Mutating a nanobody against a Sphingobacterium HPt domain-containing protein

The target was an HPt domain-containing protein from Sphingobacterium.

Target sequence: MNEEYTVIDPLTIQQNMMQNTELIRQFLELYLVQIPVDFAALTEAMGNGQQTEISSKAHHIKPTMEYIGASHLREQLQELETAAKNDADMATLQKLYAPLKKQFSSLLSEISRYLQNL

Starting nanobody sequence: EVQLVESGGGVVQPGGSLRLSCAASGFTFSSYTMYWYRQAAGIERELIASINSDGSTKYVKSVKGRFTISRDNSENTMYLQMNSLRAEDTGLYYCATQEIDRREFRLKYHWGQGTLVTVSS

All structures and binding effects here were computed, and confirming them would take experiments.

The R106S+Y109N mutant's predicted affinity for the target increased over that of the starting nanobody. Both positions lay in CDR3, the third binding loop. Arg106 had rested against target Pro63 and Tyr67, whereas the shorter serine reached only Tyr67. Tyr109 had contacted target Asn16 and Met18 and hydrogen-bonded to the Asn16 backbone, while asparagine merely grazed Met18. These lost contacts did not explain the gain. The mutant became the reference, the design on which further mutations were made and judged.

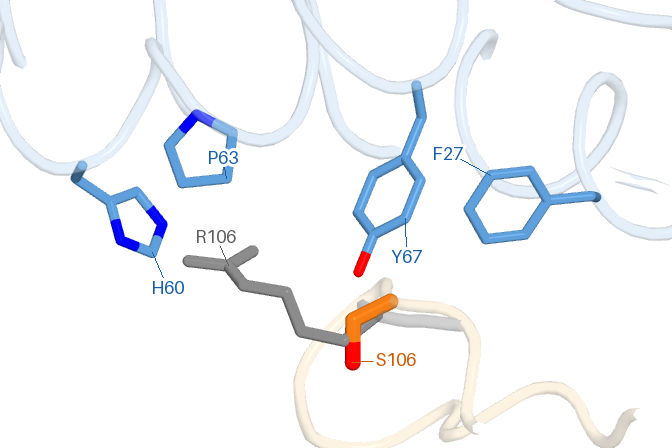
R106S, with the old side chain in gray, the new one in orange, and target Phe27, His60, Pro63 and Tyr67 in blue. The close-ups each come from a single predicted structure, whose polar contacts are dashed; the text goes by what most predictions agree on, which may be fewer bonds.

For T33H+I100T, the computation gave much weaker binding, and the reference stood. Thr33 in CDR1 had hydrogen-bonded to target Asn20, and Ile100 in CDR3 had lain against target helix residues Leu23, Gln26 and Phe27. The mutant could not be placed reliably on the target. A smaller, more polar threonine may have suited that largely hydrophobic patch poorly, although the histidine could also have contributed.

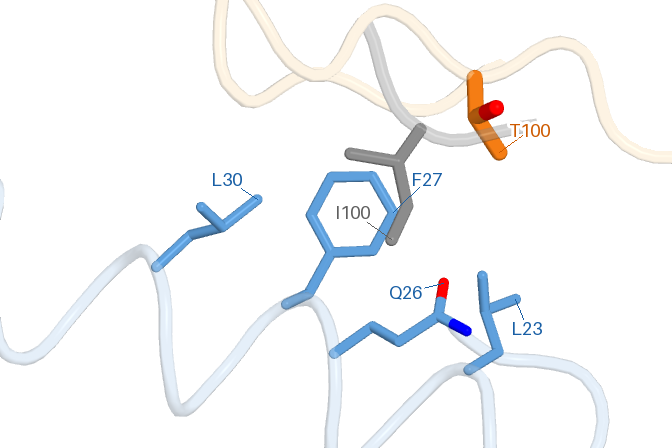
I100T beside target Leu23, Gln26, Phe27 and Leu30.

F105I+N109H was predicted to be very unfavorable for binding and was dropped. Phe105 in CDR3 had covered target Leu30 and Gln34, with its backbone hydrogen-bonded to target Tyr31. No dependable complex emerged for the mutant. Branched isoleucine may have been a poor replacement for the flat ring, or histidine may have fitted badly where Asn109 had only brushed target Met18.

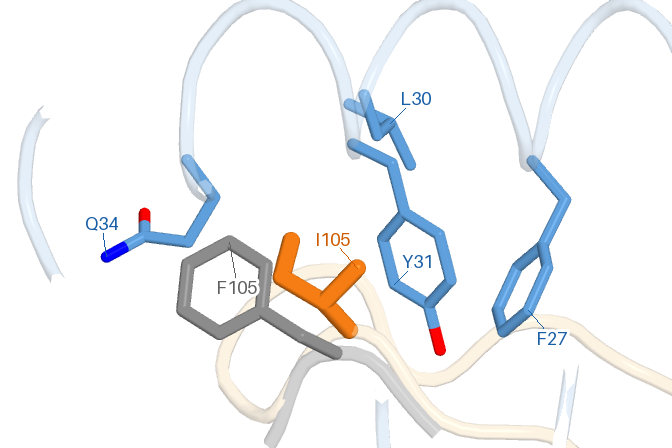
F105I with target Phe27, Leu30, Tyr31 and Gln34.

The A96L+K108I mutant's modelled affinity increased. Ala96, at the base of CDR3, had scarcely reached target Met18, but leucine packed against this loop residue, plausibly giving its hydrophobic side chain better cover. Meanwhile, framework Trp111 lost contact with target Met18, as did framework Leu47 with target Gln19. Nanobody position 108 made no lasting contact before or after, though an indirect effect remained possible. Both mutations entered the reference.

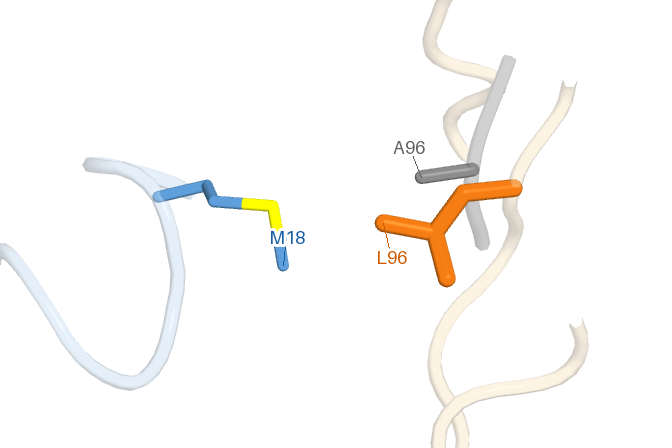
A96L next to target Met18.

Far weaker binding was computed for L96Y+I100Q, which was set aside. Its binding geometry was uncertain, so only the old contacts offered clues. Tyrosine may have been too bulky for the space Leu96 occupied beside target Met18, and glutamine brought a polar amide to where Ile100 had met target Leu23 and Phe27.

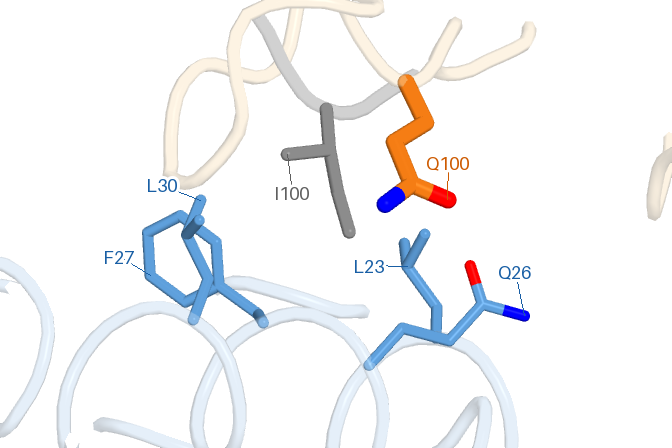
I100Q, with the mutant laid onto the earlier design's pose, near target Leu23, Gln26, Phe27 and Leu30.

L96A+S106R was predicted to be roughly neutral for binding, leaving the reference unchanged. Ala96 largely let go of target Met18, but the framework contacts of Leu47 and Trp111 returned, and Arg106 reached target Pro63 as well as Tyr67. The gains and losses may have offset each other.

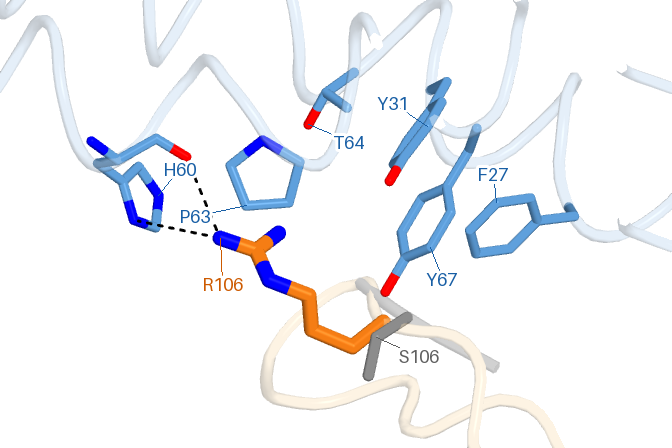
S106R among target Phe27, Tyr31, His60, Pro63, Thr64 and Tyr67.

The T33S+L107F mutant's predicted affinity fell sharply, and neither mutation was kept. Leu107 in CDR3 had nestled among target Asn16, Met17, Phe27 and Tyr67, with a backbone hydrogen bond to Tyr67. The mutant had no trustworthy placement. Phenylalanine may have overfilled that site, while serine at nanobody position 33 retained a hydroxyl but lacked the methyl group that might have oriented it toward target Asn20.

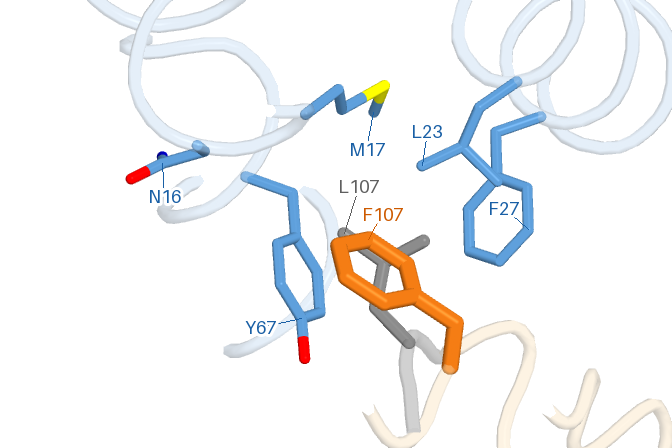
L107F with target Asn16, Met17, Leu23, Phe27 and Tyr67.

Weaker binding was computed for Q98V+S106R, so the reference stayed. Gln98 in CDR3 had hydrogen-bonded to the backbone of target Asn16 and touched target Met17, Met18 and Leu23. Valine, shorter and without an amide, held only Met18 and Leu23, a plausible reason for the decline. Nanobody Thr33 also lost its bond to target Asn20, although framework Leu47 regained target Gln19. Arg106, like serine, contacted target Tyr67.

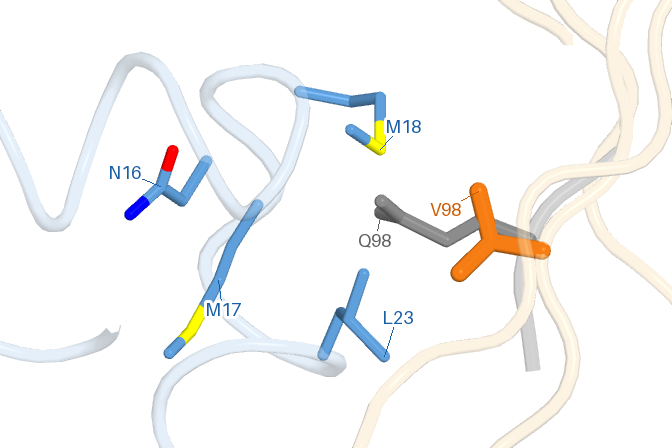
Q98V beside target Asn16, Met17, Met18 and Leu23.

S106R+N109Y was strongly unfavorable for predicted binding and was discarded. Arg106 stayed against target Tyr67, and Tyr109 recovered its hydrogen bond to the target Asn16 backbone and its packing with Met18. Nanobody Thr33 and Leu107 also gained packing against target Asn20 and Leu23, respectively. The contacts did not account for the loss, but the result agreed with the earlier gain from the opposite pair of mutations.

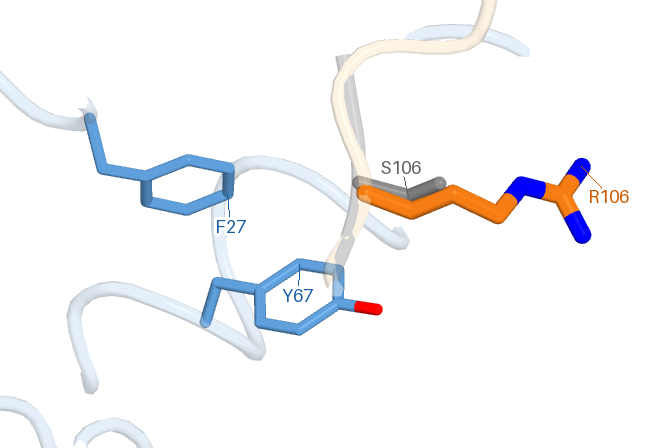
S106R near target Phe27 and Tyr67.

The L96A+Q98V mutant's computed affinity decreased greatly, and it was not carried forward. Nanobody Leu96 and Gln98 had both pressed against target Met18, and with both shortened, the model found no convincing bound arrangement. Thinning the cover around that methionine while removing the amide that bonded to target Asn16 probably undermined this part of the interface.

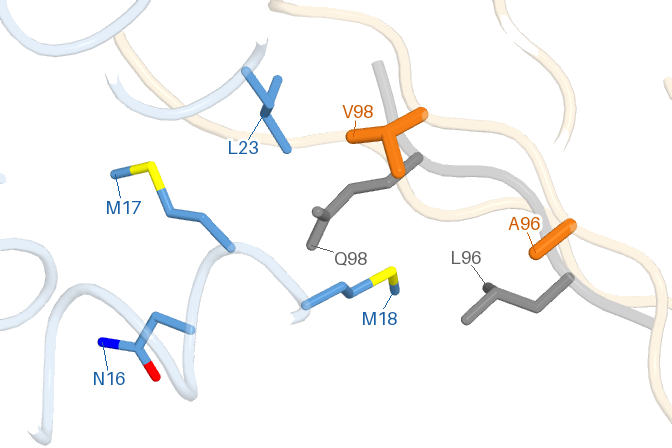
L96A+Q98V with target Asn16, Met17, Met18 and Leu23.

The calculation for M34L+N109F indicated much weaker binding, and the reference was retained. Met34 in CDR1 had made no persistent target contact, and Asn109 had only skimmed target Met18, so the contacts explained little, and the mutant's own could not be established. Leucine might have disturbed the nanobody's core. Alternatively, a ring at position 109 might have been costly, since the histidine and tyrosine mutants had also fared badly.

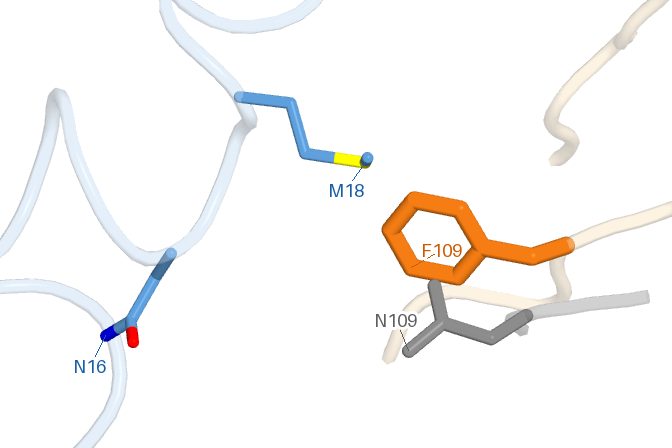
N109F next to target Asn16 and Met18.

T33L+Y35F was predicted to be highly unfavorable for binding and was left behind. In CDR1, Thr33 had hydrogen-bonded to target Asn20, and Tyr35 had leaned on target Met18. Each mutation removed a hydroxyl, which may have left this target loop short of polar partners, but the modelled complex was too uncertain to show it.

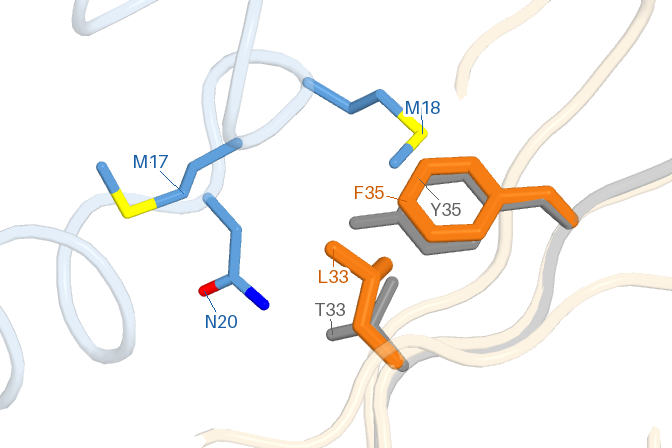
T33L+Y35F, with the mutant superposed on the earlier design's pose, beside target Met17, Met18 and Asn20.

The S53T+E99K mutant's predicted affinity increased, and it became the reference. Neither position 53 in CDR2 nor position 99 in CDR3 touched the target consistently, before or after, so direct contacts offered no explanation. The added methyl group or the reversed charge might have acted through loop shape or longer-range electrostatics.

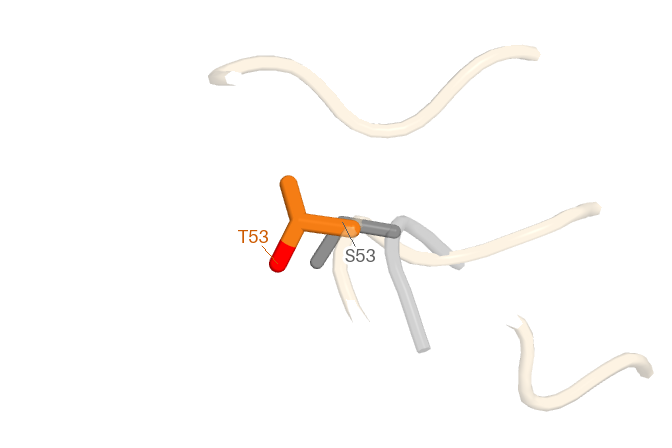
S53T, with no target residue close enough to be drawn.

Much weaker binding was computed for L96A+I100F, which was not adopted. How it would sit on the target remained unresolved. Phenylalanine preserved the hydrophobic character of nanobody Ile100, but its ring may have fitted poorly against target Leu23, Gln26 and Phe27. Removing Leu96 from beside target Met18 could have added to the loss.

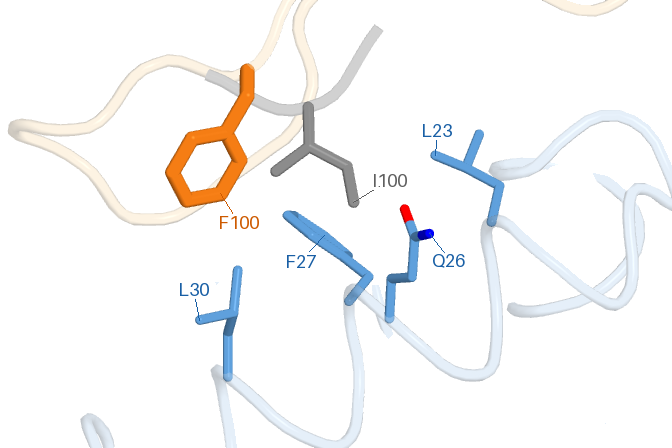
I100F with target Leu23, Gln26, Phe27 and Leu30.

L96A+S106R, now made on the reference carrying S53T+E99K, was predicted to be unfavorable for binding and was dropped. Ala96 again drew back from target Met18 as the framework contacts of Leu47 and Trp111 returned. Arg106 lay against target Pro63 and Tyr67 and added a hydrogen bond to the target His60 backbone. These contacts did not reveal why a formerly neutral pair now did worse, though the surrounding sequence appeared to matter.

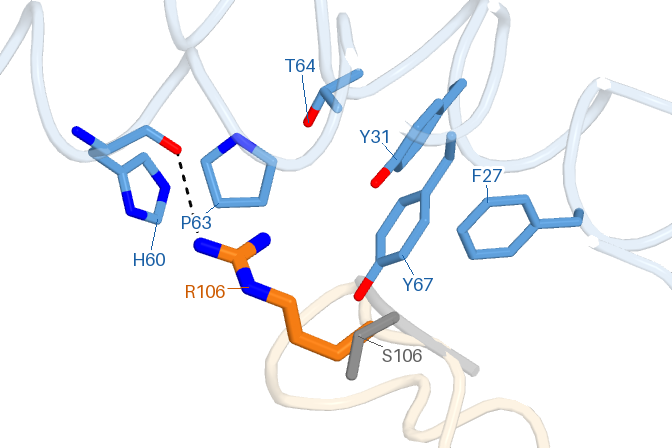
S106R alongside target Phe27, Tyr31, His60, Pro63, Thr64 and Tyr67.

The T33H+R102W mutant's expected affinity decreased steeply, and the reference held. Nanobody His33 touched target Asn20 without the hydrogen bond that threonine had made. In CDR3, Arg102 had only glanced off target Gln26 and Leu30, whereas tryptophan settled against Leu30. Nanobody Gln98 also lost contact with target Met17. The missing hydrogen bond may have mattered more than the new packing, although the two mutations were not tested apart.

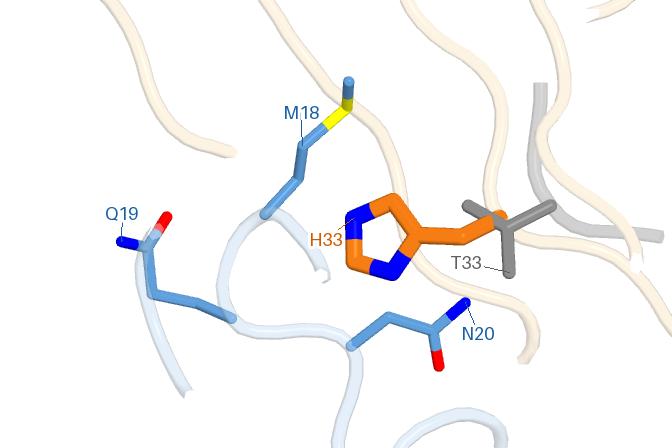
T33H near target Met18, Gln19 and Asn20.

The best design overall carried S53T+A96L+E99K+R106S+K108I+Y109N. It was predicted to bind far better than the starting nanobody, and its interface was modelled with confidence.

Final nanobody sequence: EVQLVESGGGVVQPGGSLRLSCAASGFTFSSYTMYWYRQAAGIERELIASINTDGSTKYVKSVKGRFTISRDNSENTMYLQMNSLRAEDTGLYYCLTQKIDRREFSLINHWGQGTLVTVSS

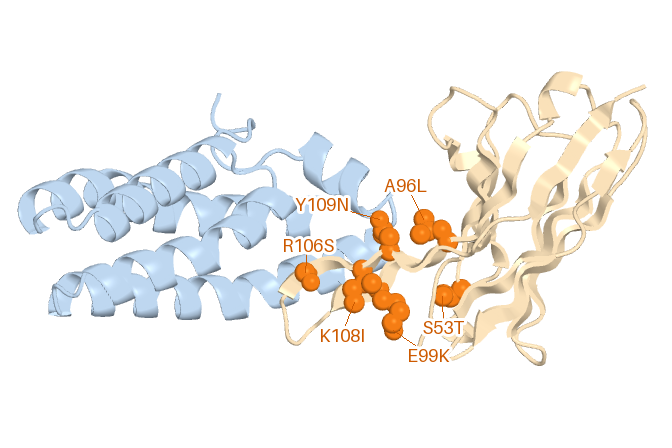
The whole final complex, with the target in pale blue, the nanobody in pale orange and the side chains that differ from the start as orange spheres.

The predictions favored a binder that surrounded target Met18, here with Tyr35, Tyr37, Leu96 and Gln98, and supplied polar partners nearby: the hydroxyl-bearing Thr33 and Tyr35 for target Asn20, and the Gln98 amide for the target Asn16 backbone. Along the target's helices, they favored hydrophobic side chains of particular shapes, with branched Ile100 against target Leu23 and Phe27, aromatic Phe105 over target Leu30 and Gln34, and Leu107 among target Met17, Phe27 and Tyr67. Backbone hydrogen bonds from Phe105 and Leu107 to target Tyr31 and Tyr67 completed that surface.

The predictions also preferred small polar residues at nanobody positions 106 and 109 to the arginine and tyrosine pair, despite its more extensive contacts. They disfavored mutants that replaced Thr33, Ile100 or Phe105, shortened Gln98, or put a ring at position 96, 107 or 109. Because every mutant carried paired mutations, each preference at a single position remained an inference.